# Nanobody variants against Peptidase M15

## Starting design

The starting design was a nanobody (VHH) modelled against a patch of helices and loops on Peptidase M15.

Target sequence: MSFSPQEFACKCGKCGKGFAEMQPTLLSKLNQARQLAGVPFVITSAYRCEEHNRRVGGTPNSAHLRGYAVDIKIQNSMVAMSMLKAFISAGFNRIGYNSRTKFFHVDCDPSLPQNTFFDY

Starting nanobody: EVQLLESGGGLVQPGGSLRLSCAASGFTFTEYRDYWVRQAPGKGPEWVSTIYGGNGLEYYADSVKGRFTISRDNSKNTLYLQMNSLRAEDTAVYYCAKVERKFGSLIKTYRGQGTLVTVSS

The two are predicted to dock like this:
């Protein structure tokens, strides 16, 4: 695995949860996407406990709560295109984009609507 | 009722070794994503090590890699942490945790009460 487990830690600083709560299917797809994209992935959010998810404005059914999602920083528009192609090729079919704060959200949560692209 | 009980903590000199145990009961799940997290005085929790039970893949924080070994005895439903070459900065309360996949893609993490490890001259 090309990611450090600490990259998945909940940002609350209190719960101690993170890497172990991440779903194996998410980690596999993420690692494949990084290899395909050929660019650095800077994870800005991964596992979120319920309290932290609420504080950052996440929805009650967020894939982050179940270890199925990561948010990845976008450095520039060319990198964004490389990432998007890689996410799709790796089998992510739930992708979010935030143009103001420059990140992609990707998840593979089977309990959420599939085949969707959304903005923030 | 799911219960986790850590044991094996204590006072040890730098360079010494301890083996922590975490006995689990009340589990009906076959998925084994077990981990250790530690909390030093005045600090936030620090992830230490994770083991995926079925395939035996082991992961370690950089701060403990090469010194600590996580393992599991499935017949005893017990998680272990072998800690070698202990340093003062390893002083912390060590908690074991087990992750369970719930219905509807929900997850639940069970955590023990912790066992204190003190590394001091």
């Amino acid at each position: 695995m090309s990611f450090s487990p600490q990259e998945f830690a909940c940002k609350c600083g209190k719960c101690g949860k993170g890497f172990a709560e991440m779903q194996p299917t998410l980690l596999s797809k993420l690692n494949q996407a990084r290899q395909l994209a050929g660019v650095p992935f800077v994870i800005t959010s991964a596992y979120r406990c319920e309290e932290h998810n609420r504080r950052v404005g996440g929805t009650p059914n967020s894939a982050h709560l179940r270890g199925y999602a990561v948010d990845i920083k976008i450095q520039n528009s060319m990198v964004a295109m490389s990432m998007l192609k890689a996410f799709i090729s790796a089998g992510f079919n739930r992708i979010g984009y935030n143009s103001r704060t420059k990140f992609f959200h990707v998840d593979c949560d089977p309990s959420l609507p599939q085949n969707t692209f959304f903005d923030y | 009722e799911v219960q986790l009980l850590e044991s094996g903590g204590g006072l040890v000199q730098p360079g010494g070794s301890l083996r922590l145990s975490c006995a689990a009961s009340g589990f009906t799940f076959t998925e084994y994503r077990d981990y250790w997290v530690r909390q030093a005085p005045g600090k936030g929790p620090e992830w230490v090590s994770t083991i995926y039970g079925g395939n035996g893949l082991e992961y370690y924080a950089d701060s403990v890699k090469g010194r600590f070994t996580i393992s599991r005895d499935n017949s005893k439903n017990t998680l272990y942490l072998q800690m070698n070459s202990l340093r003062a900065e390893d002083t912390a309360v060590y908690y074991c945790a087990k992750v369970e996949r719930k219905f509807g893609s929900l997850i639940k993490t069970y955590r023990g009460q912790g066992t204190l490890v003190t590394v001091s001259s």

All structures were predicted, and every effect rests on a computed assessment of the interface rather than a measurement. Numbering is sequential along each chain and follows no antibody scheme.

Binder residues Trp47, Thr50 and Tyr59 gathered around target Phe19, while Tyr35, Val99, Ile107 and Thr109 met target Glu21. Binder Arg33 reached target Met22 and Pro24, and framework Pro45 rested against target Lys14 and Gly16. Each round edited the baseline, meaning the best nanobody up to that point.

## Round 1: Tyr59→Asp and Thr109→Ala

Tyr59 in CDR2 lay against target Met1, Pro5 and Phe19; Thr109 in CDR3 touched target Lys17 and hydrogen-bonded to Glu21. The binder with both edits was a weaker predicted hit than the baseline and had no reliable pose. Loss of the ring, the hydroxyl or both may have been responsible.

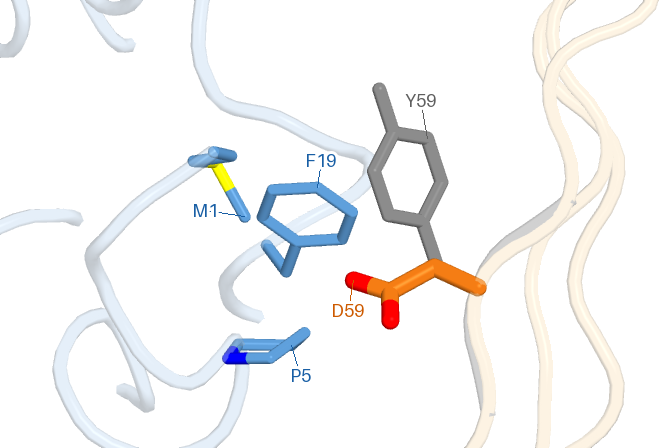
Tyr59→Asp overlaid on the earlier pose, with the old side chain gray, the new one orange, and target Met1, Pro5 and Phe19 blue. Each close-up shows one of several predicted models, with close polar atoms joined by dashes; only those that persist from model to model count as bonds in the text.

## Round 2: Tyr59→Asn

The same tyrosine, covering target Met1, Pro5 and Phe19, was replaced alone. The substitution reduced predicted affinity, and the binder could not be placed confidently. Since asparagine is uncharged, lost aromatic packing on this nonpolar patch was the likely cause.

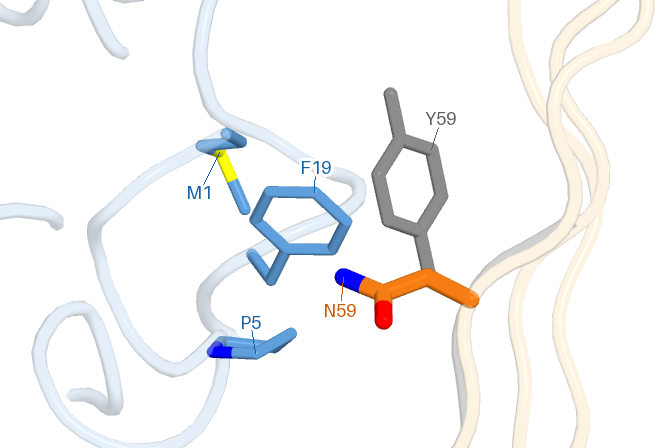
Tyr59→Asn overlaid on the earlier pose beside target Met1, Pro5 and Phe19.

## Round 3: Tyr52→Trp and Lys108→Ser

Tyr52 in CDR2 only grazed target Phe19, Met22 and Leu27, and Lys108 in CDR3 had no persistent contact. The variant showed greatly improved predicted binding and became the baseline. Trp52 settled against target Phe19 and Leu27, while Ser108 remained unengaged. The larger ring plausibly filled this hydrophobic surface better, although the edits were never separated.

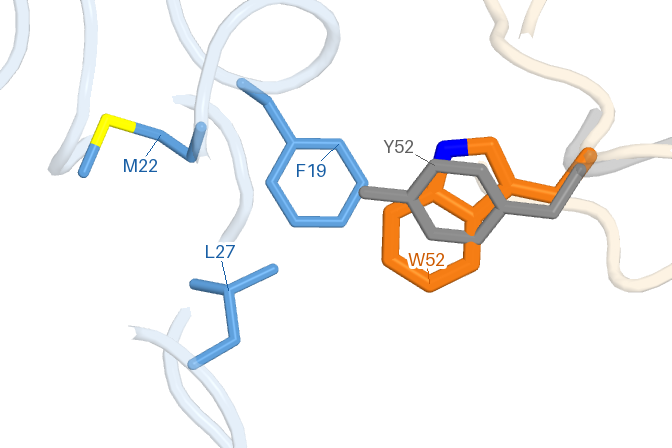
Tyr52→Trp beside target Phe19, Met22 and Leu27.

## Round 4: Ile107→Asn

In the new baseline, Ile107 in CDR3 leaned on target Glu21. With asparagine in place, the target was predicted to be engaged far worse, and no dependable pose emerged. A nonpolar side chain may be needed to cover the glutamate's carbon stem or support the binder's loop.

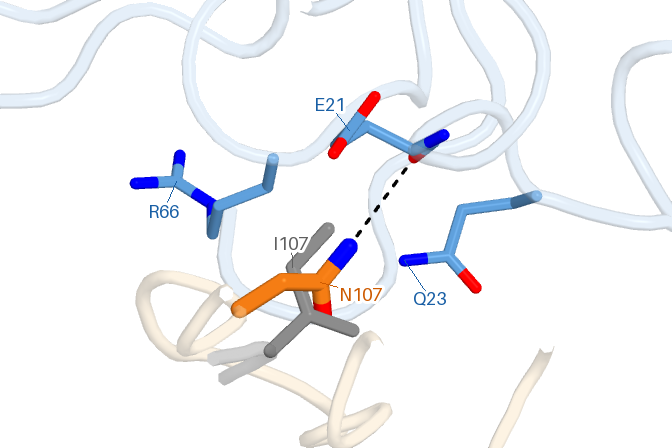
Ile107→Asn beside target Glu21, Gln23 and Arg66.

## Round 5: Val99→Asn

Val99 in CDR3 sat against target Ala20 and Glu21. The binder with asparagine was a much weaker predicted hit than the baseline, with uncertain placement. An amide is costly to bury without hydrogen-bond partners, which may explain a poor match to the alanine's methyl group.

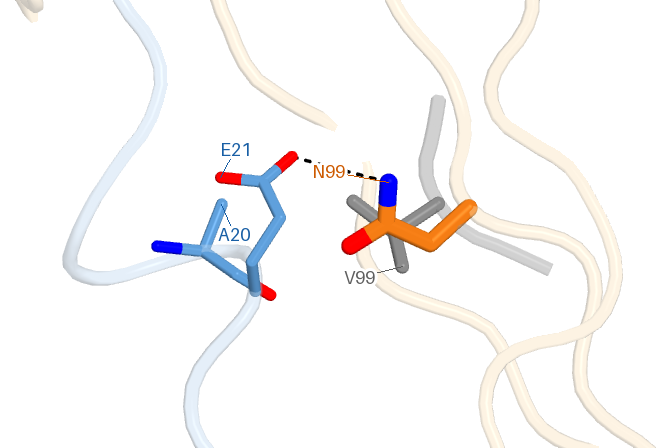
Val99→Asn beside target Ala20 and Glu21.

## Round 6: Phe103→Gly

Phe103 in CDR3 made no lasting contact with the target. The glycine substitution enhanced predicted affinity and was carried forward. Gly103 made none either, so contacts did not explain the gain; greater backbone freedom in the loop is one possibility.

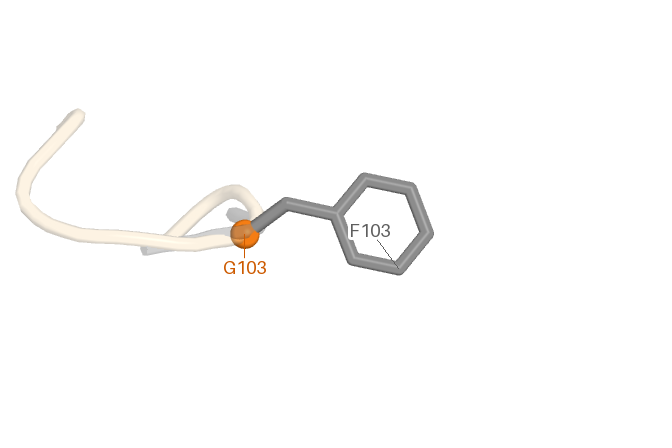
Phe103→Gly, with no target residue near enough to draw.

## Round 7: Val99→Met and Thr109→Lys

Val99 touched target Ala20 and Glu21, while Thr109 lay against target Lys17 and Glu21, hydrogen-bonding to the latter. The variant showed sharply reduced predicted binding and lacked a trustworthy pose. Methionine may have crowded the site, or lysine may have lost the hydrogen bond while placing positive charge near target Lys17.

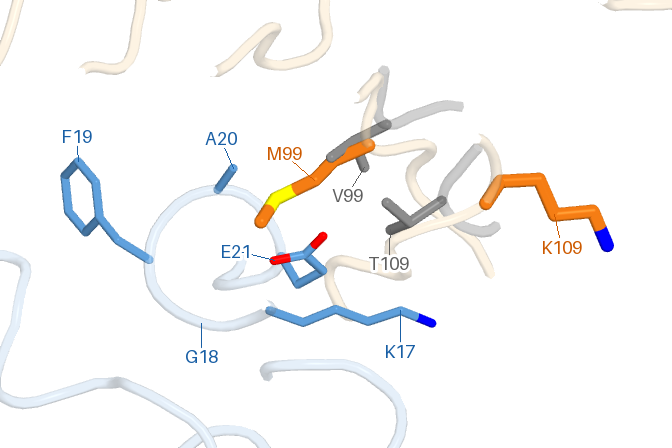
Val99→Met and Thr109→Lys overlaid on the earlier pose along target Lys17 through Glu21.

## Round 8: Arg33→Lys and Ile107→Thr

Arg33 in CDR1 now rested on target Ala20 and Pro24, and Ile107 on target Glu21 and Arg66. With both edits in place, modelled engagement was far worse than the baseline's, and the pose was unresolved. Added polarity at position 107 would fit round 4, but the lysine could also have contributed.

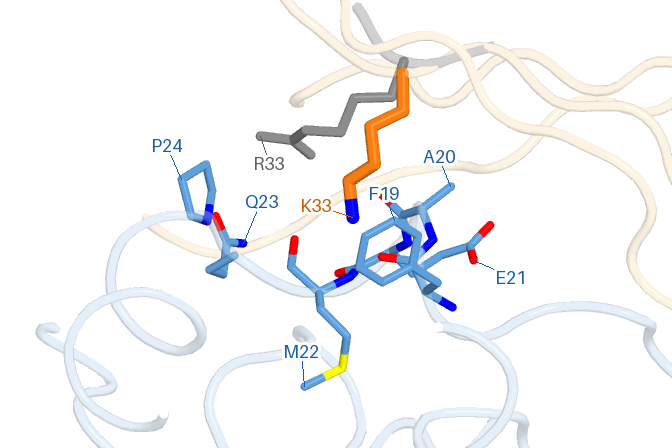
Arg33→Lys overlaid on the earlier pose along target Phe19 through Pro24.

## Round 9: Tyr35→Asn and Thr109→Ser

Tyr35 in CDR1 covered target Ala20 and Glu21 and, like Thr109, hydrogen-bonded to that glutamate. The binder with these edits was a far weaker predicted hit, without a reliable placement. Asparagine probably lacked tyrosine's reach, while serine kept a hydroxyl but gave up a methyl group; their separate costs were unknown.

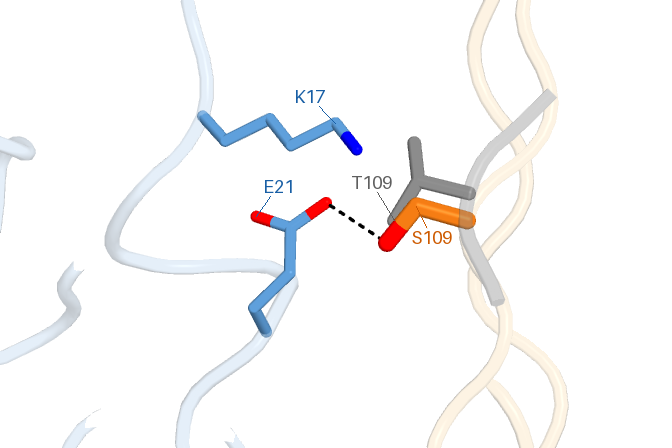
Thr109→Ser beside target Lys17 and Glu21.

## Round 10: Gly54→Lys

Gly54 in CDR2 had no stable partner on the target. The substitution was about neutral for predicted affinity and was not retained. Lys54 also stayed free, suggesting room for a side chain. Elsewhere in the binder, Trp52 reached target Ala20, Arg101 hydrogen-bonded to target Gln23, and Arg33 left target Pro24.

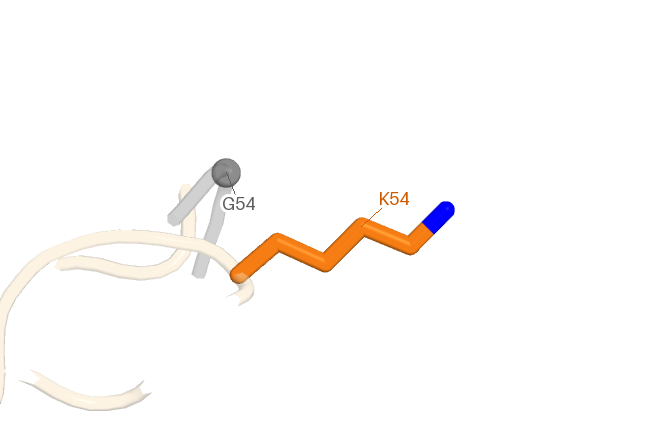
Gly54→Lys, with no target residue within drawing distance.

## Round 11: Arg101→Ser

Arg101 in CDR3 only brushed target Gln23 in the baseline. The serine variant showed reduced predicted binding. Ser101 had no regular contact, and binder Arg33, Ser105 and Ile107 withdrew from target Pro24, Tyr68 and Glu21, respectively, although Leu106 gained target Glu21 and Arg66. The arginine may therefore have helped position the loop.

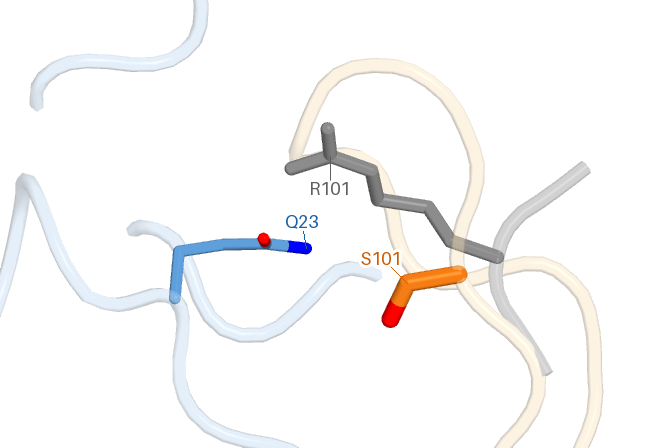
Arg101→Ser beside target Gln23.

## Round 12: Tyr35→Trp

Tyr35, which lay over target Ala20 and hydrogen-bonded to Glu21, was edited alone. With tryptophan in place, the target was predicted to be engaged far worse, and no convincing pose formed. An aromatic ring was apparently insufficient: tryptophan is bulkier and lacks the hydroxyl that met the carboxylate.

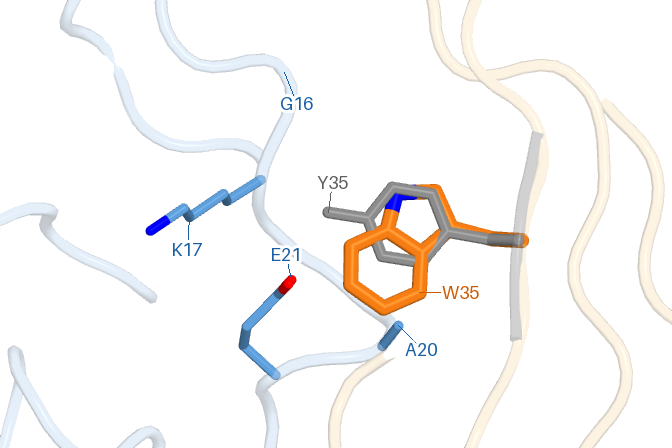
Tyr35→Trp overlaid on the earlier pose beside target Gly16, Lys17, Ala20 and Glu21.

## Round 13: Val99→Ile and Leu106→Phe

Val99 contacted target Ala20 and Glu21, while Leu106 in CDR3 skimmed target Arg66. The binder with both edits was a much weaker predicted hit than the baseline. Ile99 kept valine's partners and Phe106 pressed against target Arg66, so contacts did not account for the loss. Extra bulk at either position may have strained the fit.

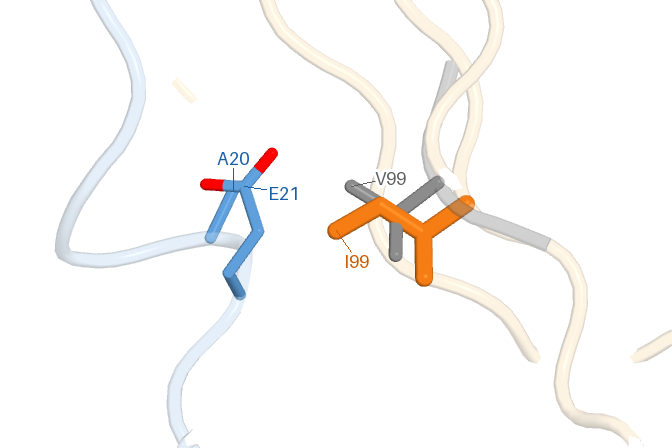
Val99→Ile beside target Ala20 and Glu21.

## Round 14: Arg33→Thr

Arg33 lay across target Ala20 and Pro24. The threonine substitution enhanced predicted affinity and joined the baseline. Thr33 scarcely reached target Ala20, but CDR3 contacts shifted: Arg101 hydrogen-bonded to target Gln23, and Leu106 met target Glu21 and Arg66. Meanwhile, Val99 and Ile107 left target Glu21, and Ser105 left target Tyr68. The shorter side chain may have made room for this arrangement, parts of which had appeared without benefit in rounds 10 and 11.

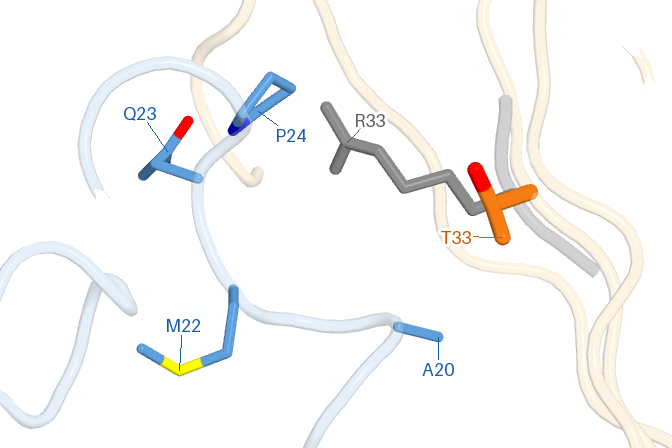
Arg33→Thr beside target Ala20, Met22, Gln23 and Pro24.

## Round 15: Arg101→Gly and Ser105→Val

Arg101 now hydrogen-bonded to target Gln23 and the backbone of Ala20, Glu21 and Met22; Ser105 in CDR3 lightly touched target Gln23 and Tyr68. The variant showed greatly reduced predicted binding, with no dependable pose. Glycine cannot supply arginine's side-chain hydrogen bonds, a plausible cause, although the valine was not examined alone.

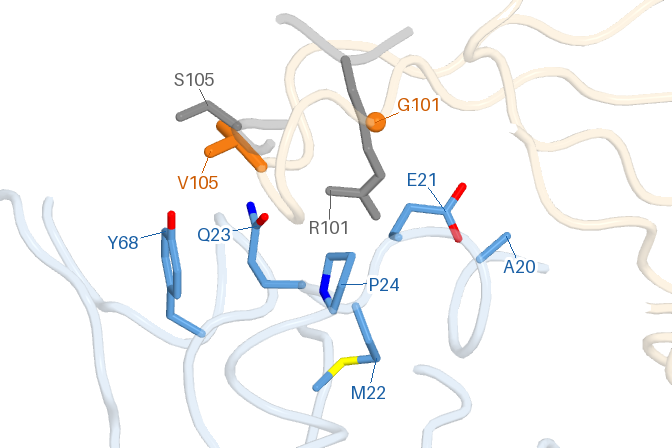
Arg101→Gly and Ser105→Val overlaid on the earlier pose near target Ala20 through Pro24 and Tyr68.

## Round 16: Thr50→Asn

Thr50 in CDR2 abutted target Phe19. With asparagine in place, predicted engagement was far worse than the baseline's, and placement became uncertain. Threonine's compact shape and methyl group probably suited the phenyl ring better than a polar amide did.

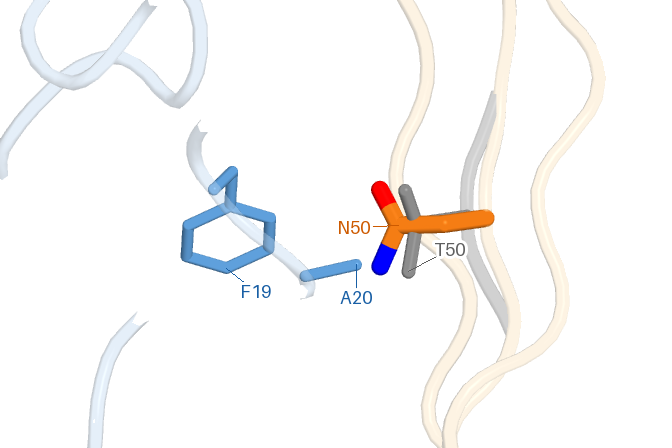
Thr50→Asn beside target Phe19 and Ala20.

## Final design: Arg33→Thr, Tyr52→Trp, Phe103→Gly and Lys108→Ser

The round 14 variant ranked best overall, far above the start in predicted binding, and its interface was modelled with confidence.

Final nanobody: EVQLLESGGGLVQPGGSLRLSCAASGFTFTEYTDYWVRQAPGKGPEWVSTIWGGNGLEYYADSVKGRFTISRDNSKNTLYLQMNSLRAEDTAVYYCAKVERKGGSLISTYRGQGTLVTVSS

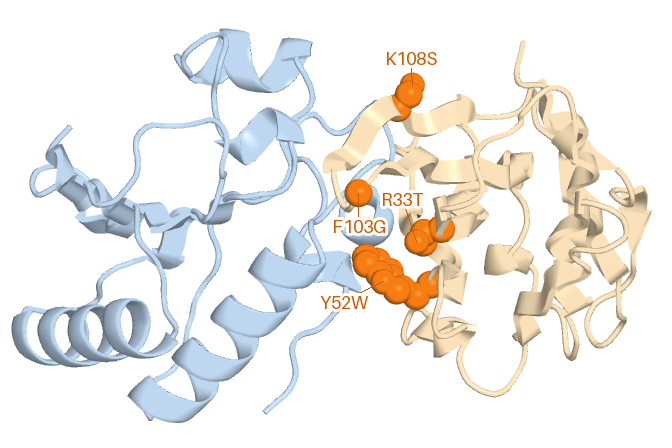
The final complex, with the target pale blue, the binder pale orange, and side chains differing from the start as orange spheres.

## What the target wants from a binder

Around target Phe19, the predictions favored nonpolar packing: a compact Thr50, an aromatic Tyr59 and, judging from a paired edit, a broad Trp52 extending to target Pro24 and Leu27. Framework Pro45 and Trp47 also made contact but were never varied.

Around target Ala20 and Glu21, they favored hydroxyl donors at binder Tyr35 and Thr109, a small hydrophobic Val99 and an aliphatic Leu106. A short Thr33 was preferred alongside a long Arg101, which could hydrogen-bond to the target backbone and Gln23. Binder Gly103 and nonpolar Ile107 were also favored, despite lying outside the final contacts.

The predictions argued against asparagine at binder positions 50, 59, 99 and 107, tryptophan at 35, and shortening Arg101. Enlarging Val99 or Leu106 and replacing Thr109 also appeared unfavorable, although that evidence came only from paired edits.